User: A glutamate flanked by greasy side chains stands out on a helix of my target, an FHA domain-containing protein from Chlorellaceae, possibly just one domain of it. The binder is an 88-residue minibinder.

Target: MTDSDTPQEPALLTLRLTRGPAAGTELVVQAPAQILGRTRVPRQLQIKDPNVSERHAQIAWDGKTWTVRDLGSSNGTTLNGRALERQGDACPLRNGDVIGFGDETEAAAEVLPAPDESQTVEHYIQAEAARLAEKLRARAEQATNKLRREWATHAKGVFT

Starting binder: MSAEEILEKLRKAAEEYKAGKPSVSGEEVALLMLAFAQAVLSVDPEEAKKLYEEAKKIVEELAEYLPEYARELKSLLRAVRWYLRRRQ

Predicted complex (target, then binder):
Amino acid sequence: MTDSDTPQEPALLTLRLTRGPAAGTELVVQAPAQILGRTRVPRQLQIKDPNVSERHAQIAWDGKTWTVRDLGSSNGTTLNGRALERQGDACPLRNGDVIGFGDETEAAAEVLPAPDESQTVEHYIQAEAARLAEKLRARAEQATNKLRREWATHAKGVFT
Amino acid sequence: MSAEEILEKLRKAAEEYKAGKPSVSGEEVALLMLAFAQAVLSVDPEEAKKLYEEAKKIVEELAEYLPEYARELKSLLRAVRWYLRRRQ
């Protein structure tokens, strides 16, 4: 019997840190749940920001959606600018949401659903290949533009 | 290149990153993982299960050392797992 209803696999959740001392970091959240905090400990995702608590927030898959809750942090957690209750209930976290961890760190949530039944694994992998190719193209363009700027500065004889 | 050969390159990369002396870039690791995911789709289901279990450990290590490609590594690993569940 083919699988007519697979248990819903968690969406792949990536947090891209967009602001704060750790901006540029990407964190991949693993199901069923992970704690985010300043310290590097097993089963915890580290945010390298001194204003983030050691155990700041928890992100968990509830079977249908990702959720976030504050774990009693010193500087608070926000979701799209709204302050979460300290040690409060889990709130739904959706693609494009912005989480604030303390005063300085913000993260953009990127949610990639599991492959749906209308798509083959081959199509899913092809989509991932296209995303990777674009990422590599963008990185190569950034590197090339940096070299062009450095060469242009040198060619003008500018001292800095 | 076979799925097994690609996985061996990924294993070697994980060992080298752990040692602080990688011979391949994060870009090359991500491309190897893509190639692995593509190659495993043509592998016998029982052999593919063995390869997946090895890949899971390797990806966990590489994602720690290559956070900028962790998403790609884990997404492609998930595709392989999904393929195996569909083929049981």

How do they meet?

Reply: That glutamate is the target's Glu128. The binder lays its second and fourth helices against the target's helix from Val121 to Leu136, also reaching nearby strands and loops. All structures and binding outcomes here are computed, with nothing measured. Each step applies substitutions to the reference, the best binder so far.

User: What is the expected outcome of Ala30Trp+Arg71Gly?

Reply: Binding is likely much impaired. Binder Ala30 rests against target Leu132, and binder Arg71 forms a salt bridge with target Glu128. The variant has no reliable modelled arrangement. Tryptophan may crowd the interface, while glycine gives up the charge and may loosen the helix.

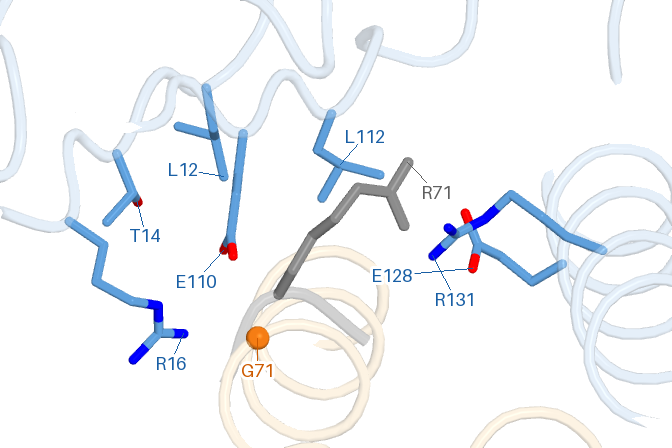
Arg71Gly near target Glu110, Glu128 and Arg131, with the old side chain gray, the new orange and target residues blue. Only one of the repeated predictions is pictured each time, with dashes for its possible hydrogen bonds; only those that persist from model to model count as bonds in the text.

User: Tell me if Gln38Ile+Ser75His compromises binding.

Reply: Yes, it is predicted to. Either residue at binder position 38 only grazes target Ile125. Binder Ser75 hydrogen-bonds to target Tyr124 and Glu128; histidine keeps only the latter bond while reaching target Leu12 and Leu112. Binder Arg71 loses its salt bridge, suggesting that the ring disturbs its neighbours.

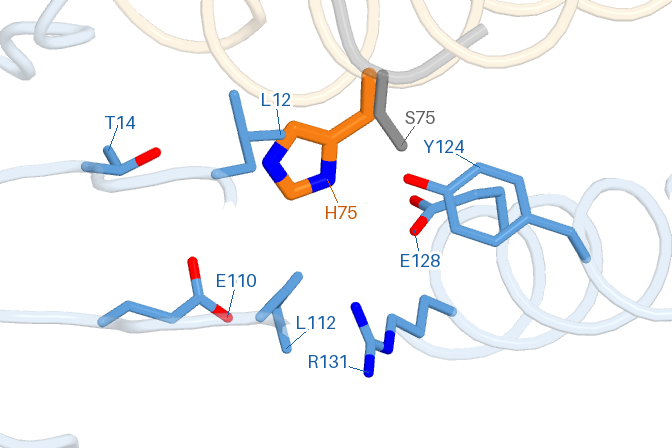
Ser75His among target Leu12, Leu112, Tyr124 and Glu128.

User: Does Leu34Pro+Ser75Met+Arg78Lys leave binding unchanged?

Reply: No, predicted binding falls sharply, and the binder finds no dependable placement. In the reference, binder Leu34 contacts target Ala129, and binder Arg78 hydrogen-bonds to target Tyr124 and the backbone of Pro10, Leu112 and Pro113. A helix-breaking proline is an obvious suspect, though methionine's length or lysine's fewer hydrogen-bond donors could contribute.

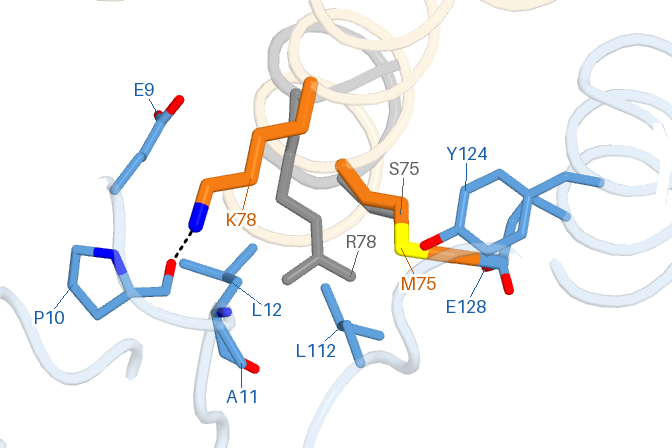
Arg78Lys and Ser75Met near target Pro10, Leu112, Tyr124 and Glu128.

User: What is the effect of Leu41Met+Glu64Gln+Glu72Ser?

Reply: Negative, by prediction. Binder Met41 keeps leucine's contact with target Glu122 but loses Ile125, and binder Gln64 drops a faint contact with target Arg40. Binder Ser72 trades a salt bridge to target Lys135 for a hydrogen bond to Glu128. The cost cannot be pinned on one substitution.

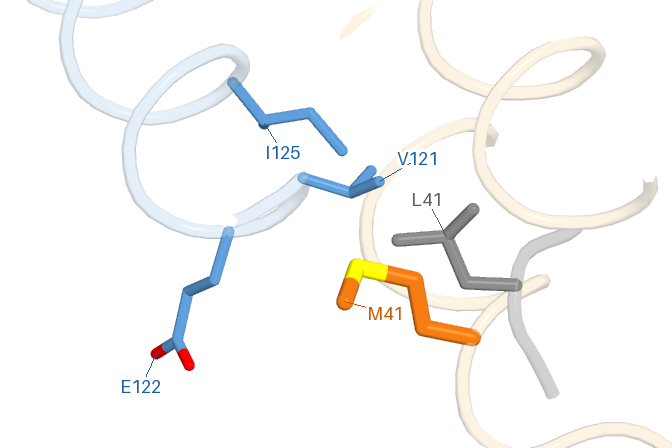
Leu41Met beside target Val121, Glu122 and Ile125.

User: If Glu72Ser+Ser75Val+Trp82Tyr were the only difference from the reference, would binding stay the same?

Reply: No, it is expected to increase, so this becomes the reference. Binder Ser72 again bonds to target Glu128. Binder Val75 replaces serine's hydrogen bonds with packing against target Leu12, Leu112, Tyr124 and Glu128. Binder Tyr82 leaves tryptophan's contacts with target Gln119, Thr120 and Val121, keeps Pro115 and Tyr124, touches Ala114 and hydrogen-bonds to Glu9. Together these apparently outweigh several hydrogen bonds lost by binder Arg78.

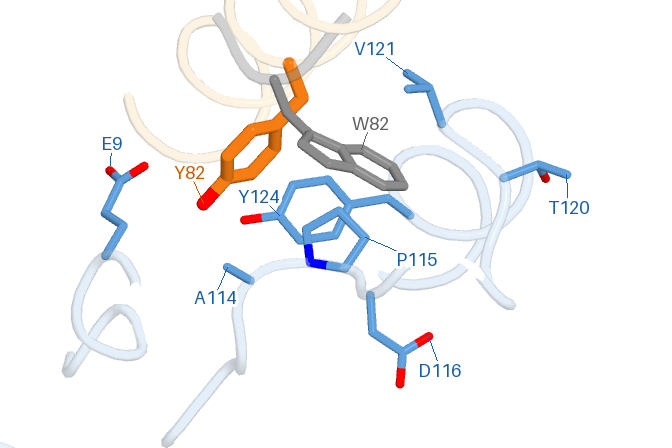
Trp82Tyr among target Glu9, Ala114, Pro115 and Tyr124.

User: How should Ala37Lys+Tyr82Phe+Arg85Glu compare with the reference?

Reply: It likely binds far more weakly. Binder Lys37 still touches target Ile125, as alanine does, but neighbouring binder Ala30 and Leu34 lose their contacts. Binder Phe82, lacking the hydroxyl, loses target Glu9 and Tyr124. Binder Glu85 abandons arginine's salt bridge to Glu9, so two links to that acid vanish together.

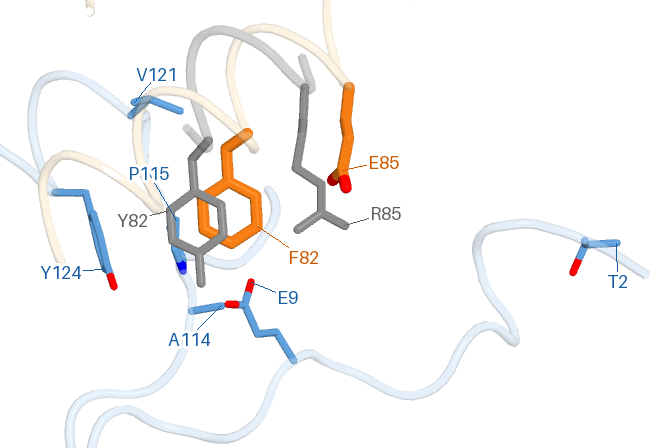
Tyr82Phe and Arg85Glu near target Glu9, Pro115 and Tyr124.

User: Does Lys74Tyr+Leu76Tyr compromise binding?

Reply: It doesn't; predicted binding strengthens, and both tyrosines join the reference. Binder Tyr74 lies against target Val28, as lysine does. Binder Tyr76 keeps leucine's contact with target Glu128, adds Ile125 and hydrogen-bonds to the backbone of Ala129. A ring with a polar tip plausibly suits this mixed surface, though neither substitution is tested alone.

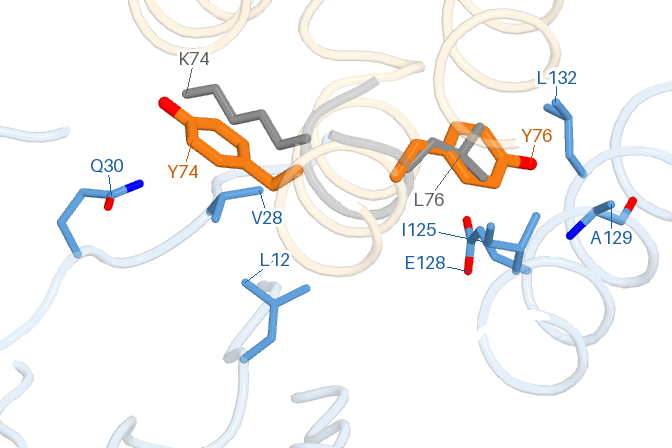
Leu76Tyr and Lys74Tyr near target Val28, Ile125, Glu128 and Ala129.

User: Is binding unchanged by Gln38Tyr+Arg86Met?

Reply: No, it goes down in the prediction. Binder Tyr38 gains packing on target Glu122 and Ile125, but binder Leu41 loses Ile125. Binder Arg86 hydrogen-bonds to the backbone of target Asp116 and Gln119 and rests on Val121; methionine cannot donate those bonds and merely brushes Val121, which may be the main cost.

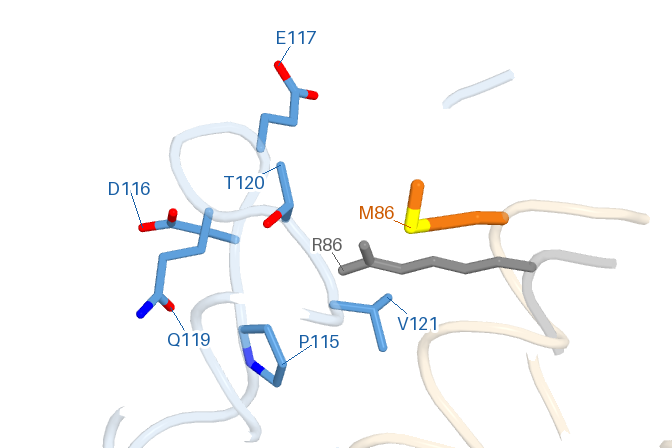
Arg86Met near target Asp116, Gln119 and Val121.

User: What is the effect of Gln38Met+Pro67Arg+Val75Asn, briefly?

Reply: Strongly negative, as modelled, with no credible docked structure. In the reference, binder Gln38 hardly contributes, while binder Pro67 touches target Thr25 and makes a backbone hydrogen bond with Glu26. Replacing proline may relax that loop, and asparagine may sit poorly beside the target leucines that binder Val75 contacts.

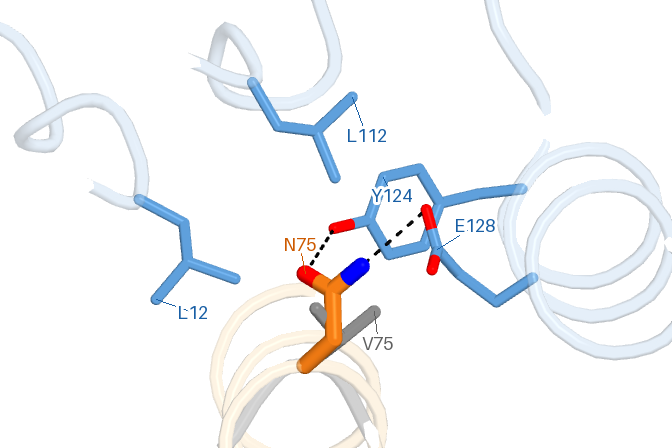
Val75Asn among target Leu12, Leu112, Tyr124 and Glu128.

User: With only Ser72Tyr+Val75Lys, would binding remain the same?

Reply: No, a large decrease is predicted, and the complex cannot be placed with confidence. Binder Ser72 and Val75 both sit against target Glu128. Lysine might seem a natural partner for that acid, but I infer that one or both replacements are too large here.

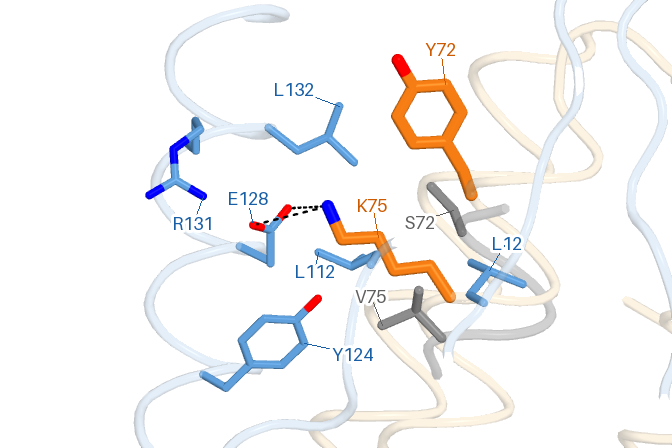
Val75Lys and Ser72Tyr around target Tyr124, Glu128 and Leu132.

User: Give the expected outcome of Ala37Gly+Ser72Gln+Arg78Lys.

Reply: Binding is likely far poorer, and the binder shifts. Binder Gly37 loses alanine's contact with target Ile125. Binder Gln72 reaches target Leu132 but lacks serine's hydrogen bond to Glu128. Binder Lys78 preserves arginine's contacts with target Glu9, Pro10 and Leu12. With binder Glu27, Leu34 and Leu41 also losing contacts, a loosened second helix seems the likelier explanation.

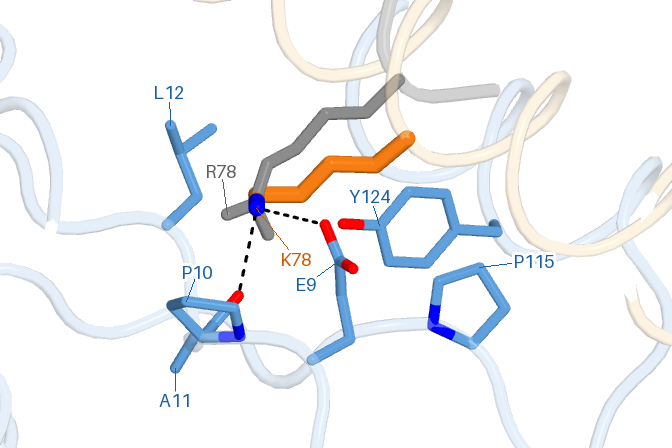
Arg78Lys beside target Glu9, Pro10 and Leu12.

User: Tell me whether Glu27Arg+Arg71Lys harms binding.

Reply: Yes, modelled binding weakens. Binder Arg27 keeps glutamate's packing on target Leu136, but brings positive charge near Arg139. Binder Arg71 now bridges target Glu110 and Glu128; lysine holds only Glu110, and backbone bonds to target Glu26 disappear. Arginine's broad charged tip probably spans the two acids better.

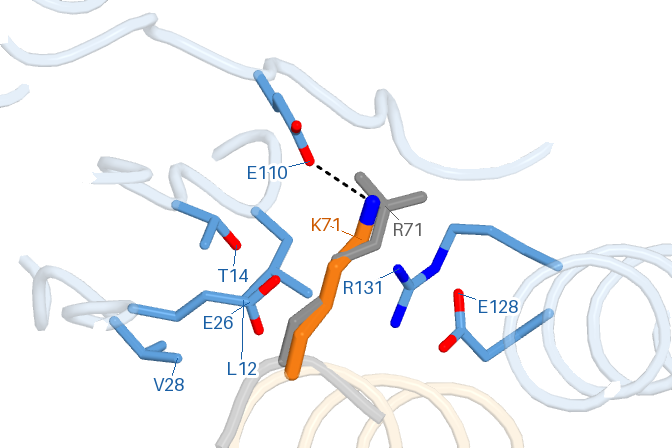
Arg71Lys near target Glu26, Glu110, Glu128 and Arg131.

User: Does Tyr76Leu+Tyr82Trp leave binding as it is?

Reply: No, predicted binding drops with these two reversions. Binder Leu76 retains target Glu128 but gives up Ile125 and the bond to Ala129. Binder Trp82 exchanges target Ala114 for Val121, while binder Arg86 loses Val121. Either tyrosine, or both, could be what is missed.

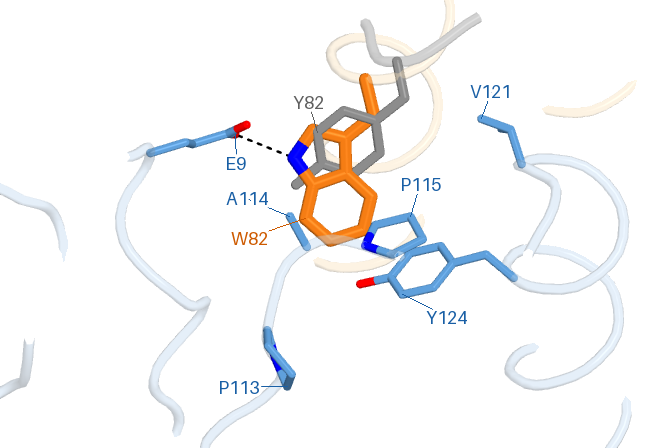
Tyr82Trp near target Ala114, Pro115, Val121 and Tyr124.

User: What does Val75Ser+Tyr82Trp do?

Reply: Negative, the prediction says. Binder Ser75 hydrogen-bonds to target Glu128 but gives up valine's packing on Leu12, Leu112 and Tyr124. Binder Trp82 bonds to the backbone of target Pro115 and touches Val121, yet loses Glu9, Ala114 and Tyr124. This pair alone cannot show which change matters.

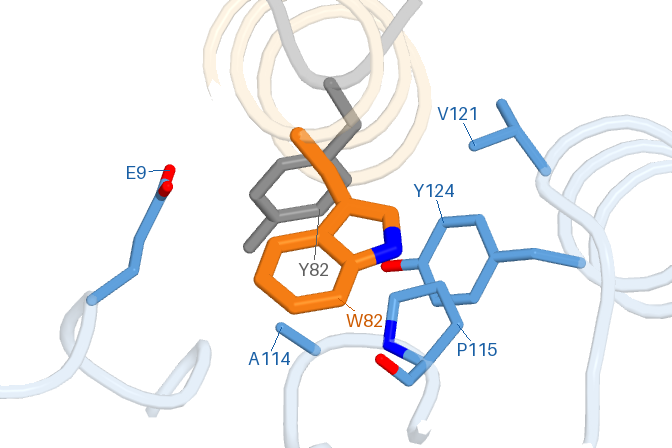
Tyr82Trp near target Glu9, Pro115, Val121 and Tyr124.

User: If Ala63Val+Val75Ser were the only difference, would binding hold steady?

Reply: No, it is predicted to increase, making this the reference. Binder Ser75 again swaps hydrophobic packing for a hydrogen bond to target Glu128, and binder Tyr76 gains target Leu132 and a bond to Glu128's backbone. Binder position 63 has no stable target contact either way, so contacts don't explain any part it plays. Serine's fit here suggests that tryptophan caused the previous step's loss, though Val63 clouds the comparison.

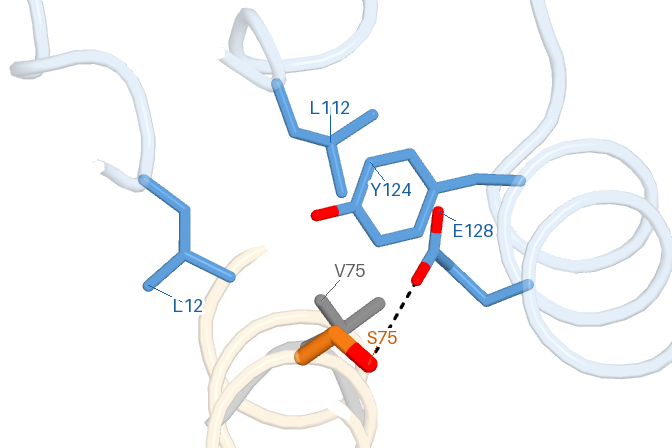
Val75Ser among target Leu12, Leu112, Tyr124 and Glu128.

User: Which design is best overall?

Reply: This last one, predicted to bind far better than the start. It carries Ala63Val+Glu72Ser+Lys74Tyr+Leu76Tyr+Trp82Tyr, with position 75 back to serine.

Final binder: MSAEEILEKLRKAAEEYKAGKPSVSGEEVALLMLAFAQAVLSVDPEEAKKLYEEAKKIVEELVEYLPEYARSLYSYLRAVRYYLRRRQ

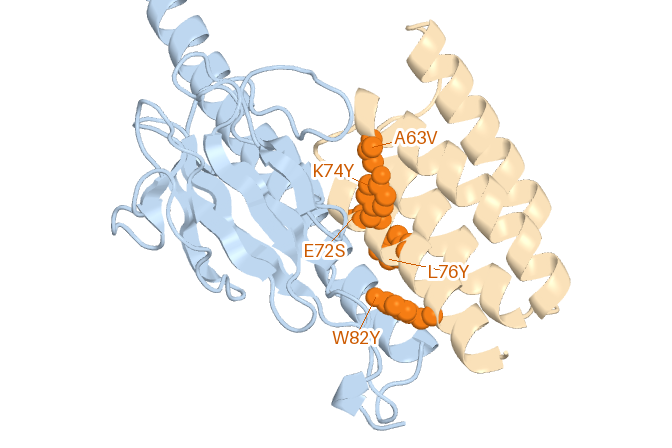
The whole final complex, with the target pale blue, the binder pale orange and side chains that differ from the start as orange spheres.

User: What does this target want from a binder?

Reply: The predictions favor the following, inferred from substitutions made in groups. Around target Glu128, the binder does best with arginine at 71, serine at 72, a small serine or valine at 75, and tyrosine at 76. Target Glu9 and the loop around Pro115 suit binder Tyr82 and arginines at 78, 81, 85 and 86, which supply charge and hydrogen bonds.

Binder Ala30, Leu31, Leu34, Ala37 and Leu41 provide a nonpolar face for the target helix, including Ile125, Ala129 and Leu132. Binder Pro67 and Tyr74 meet the target strand from Thr25 to Val28.

The predictions argue against bulk at binder positions 30, 72 and 75, proline or glycine within the contacting helices, tryptophan or phenylalanine at 82, and negative charge facing target Glu9.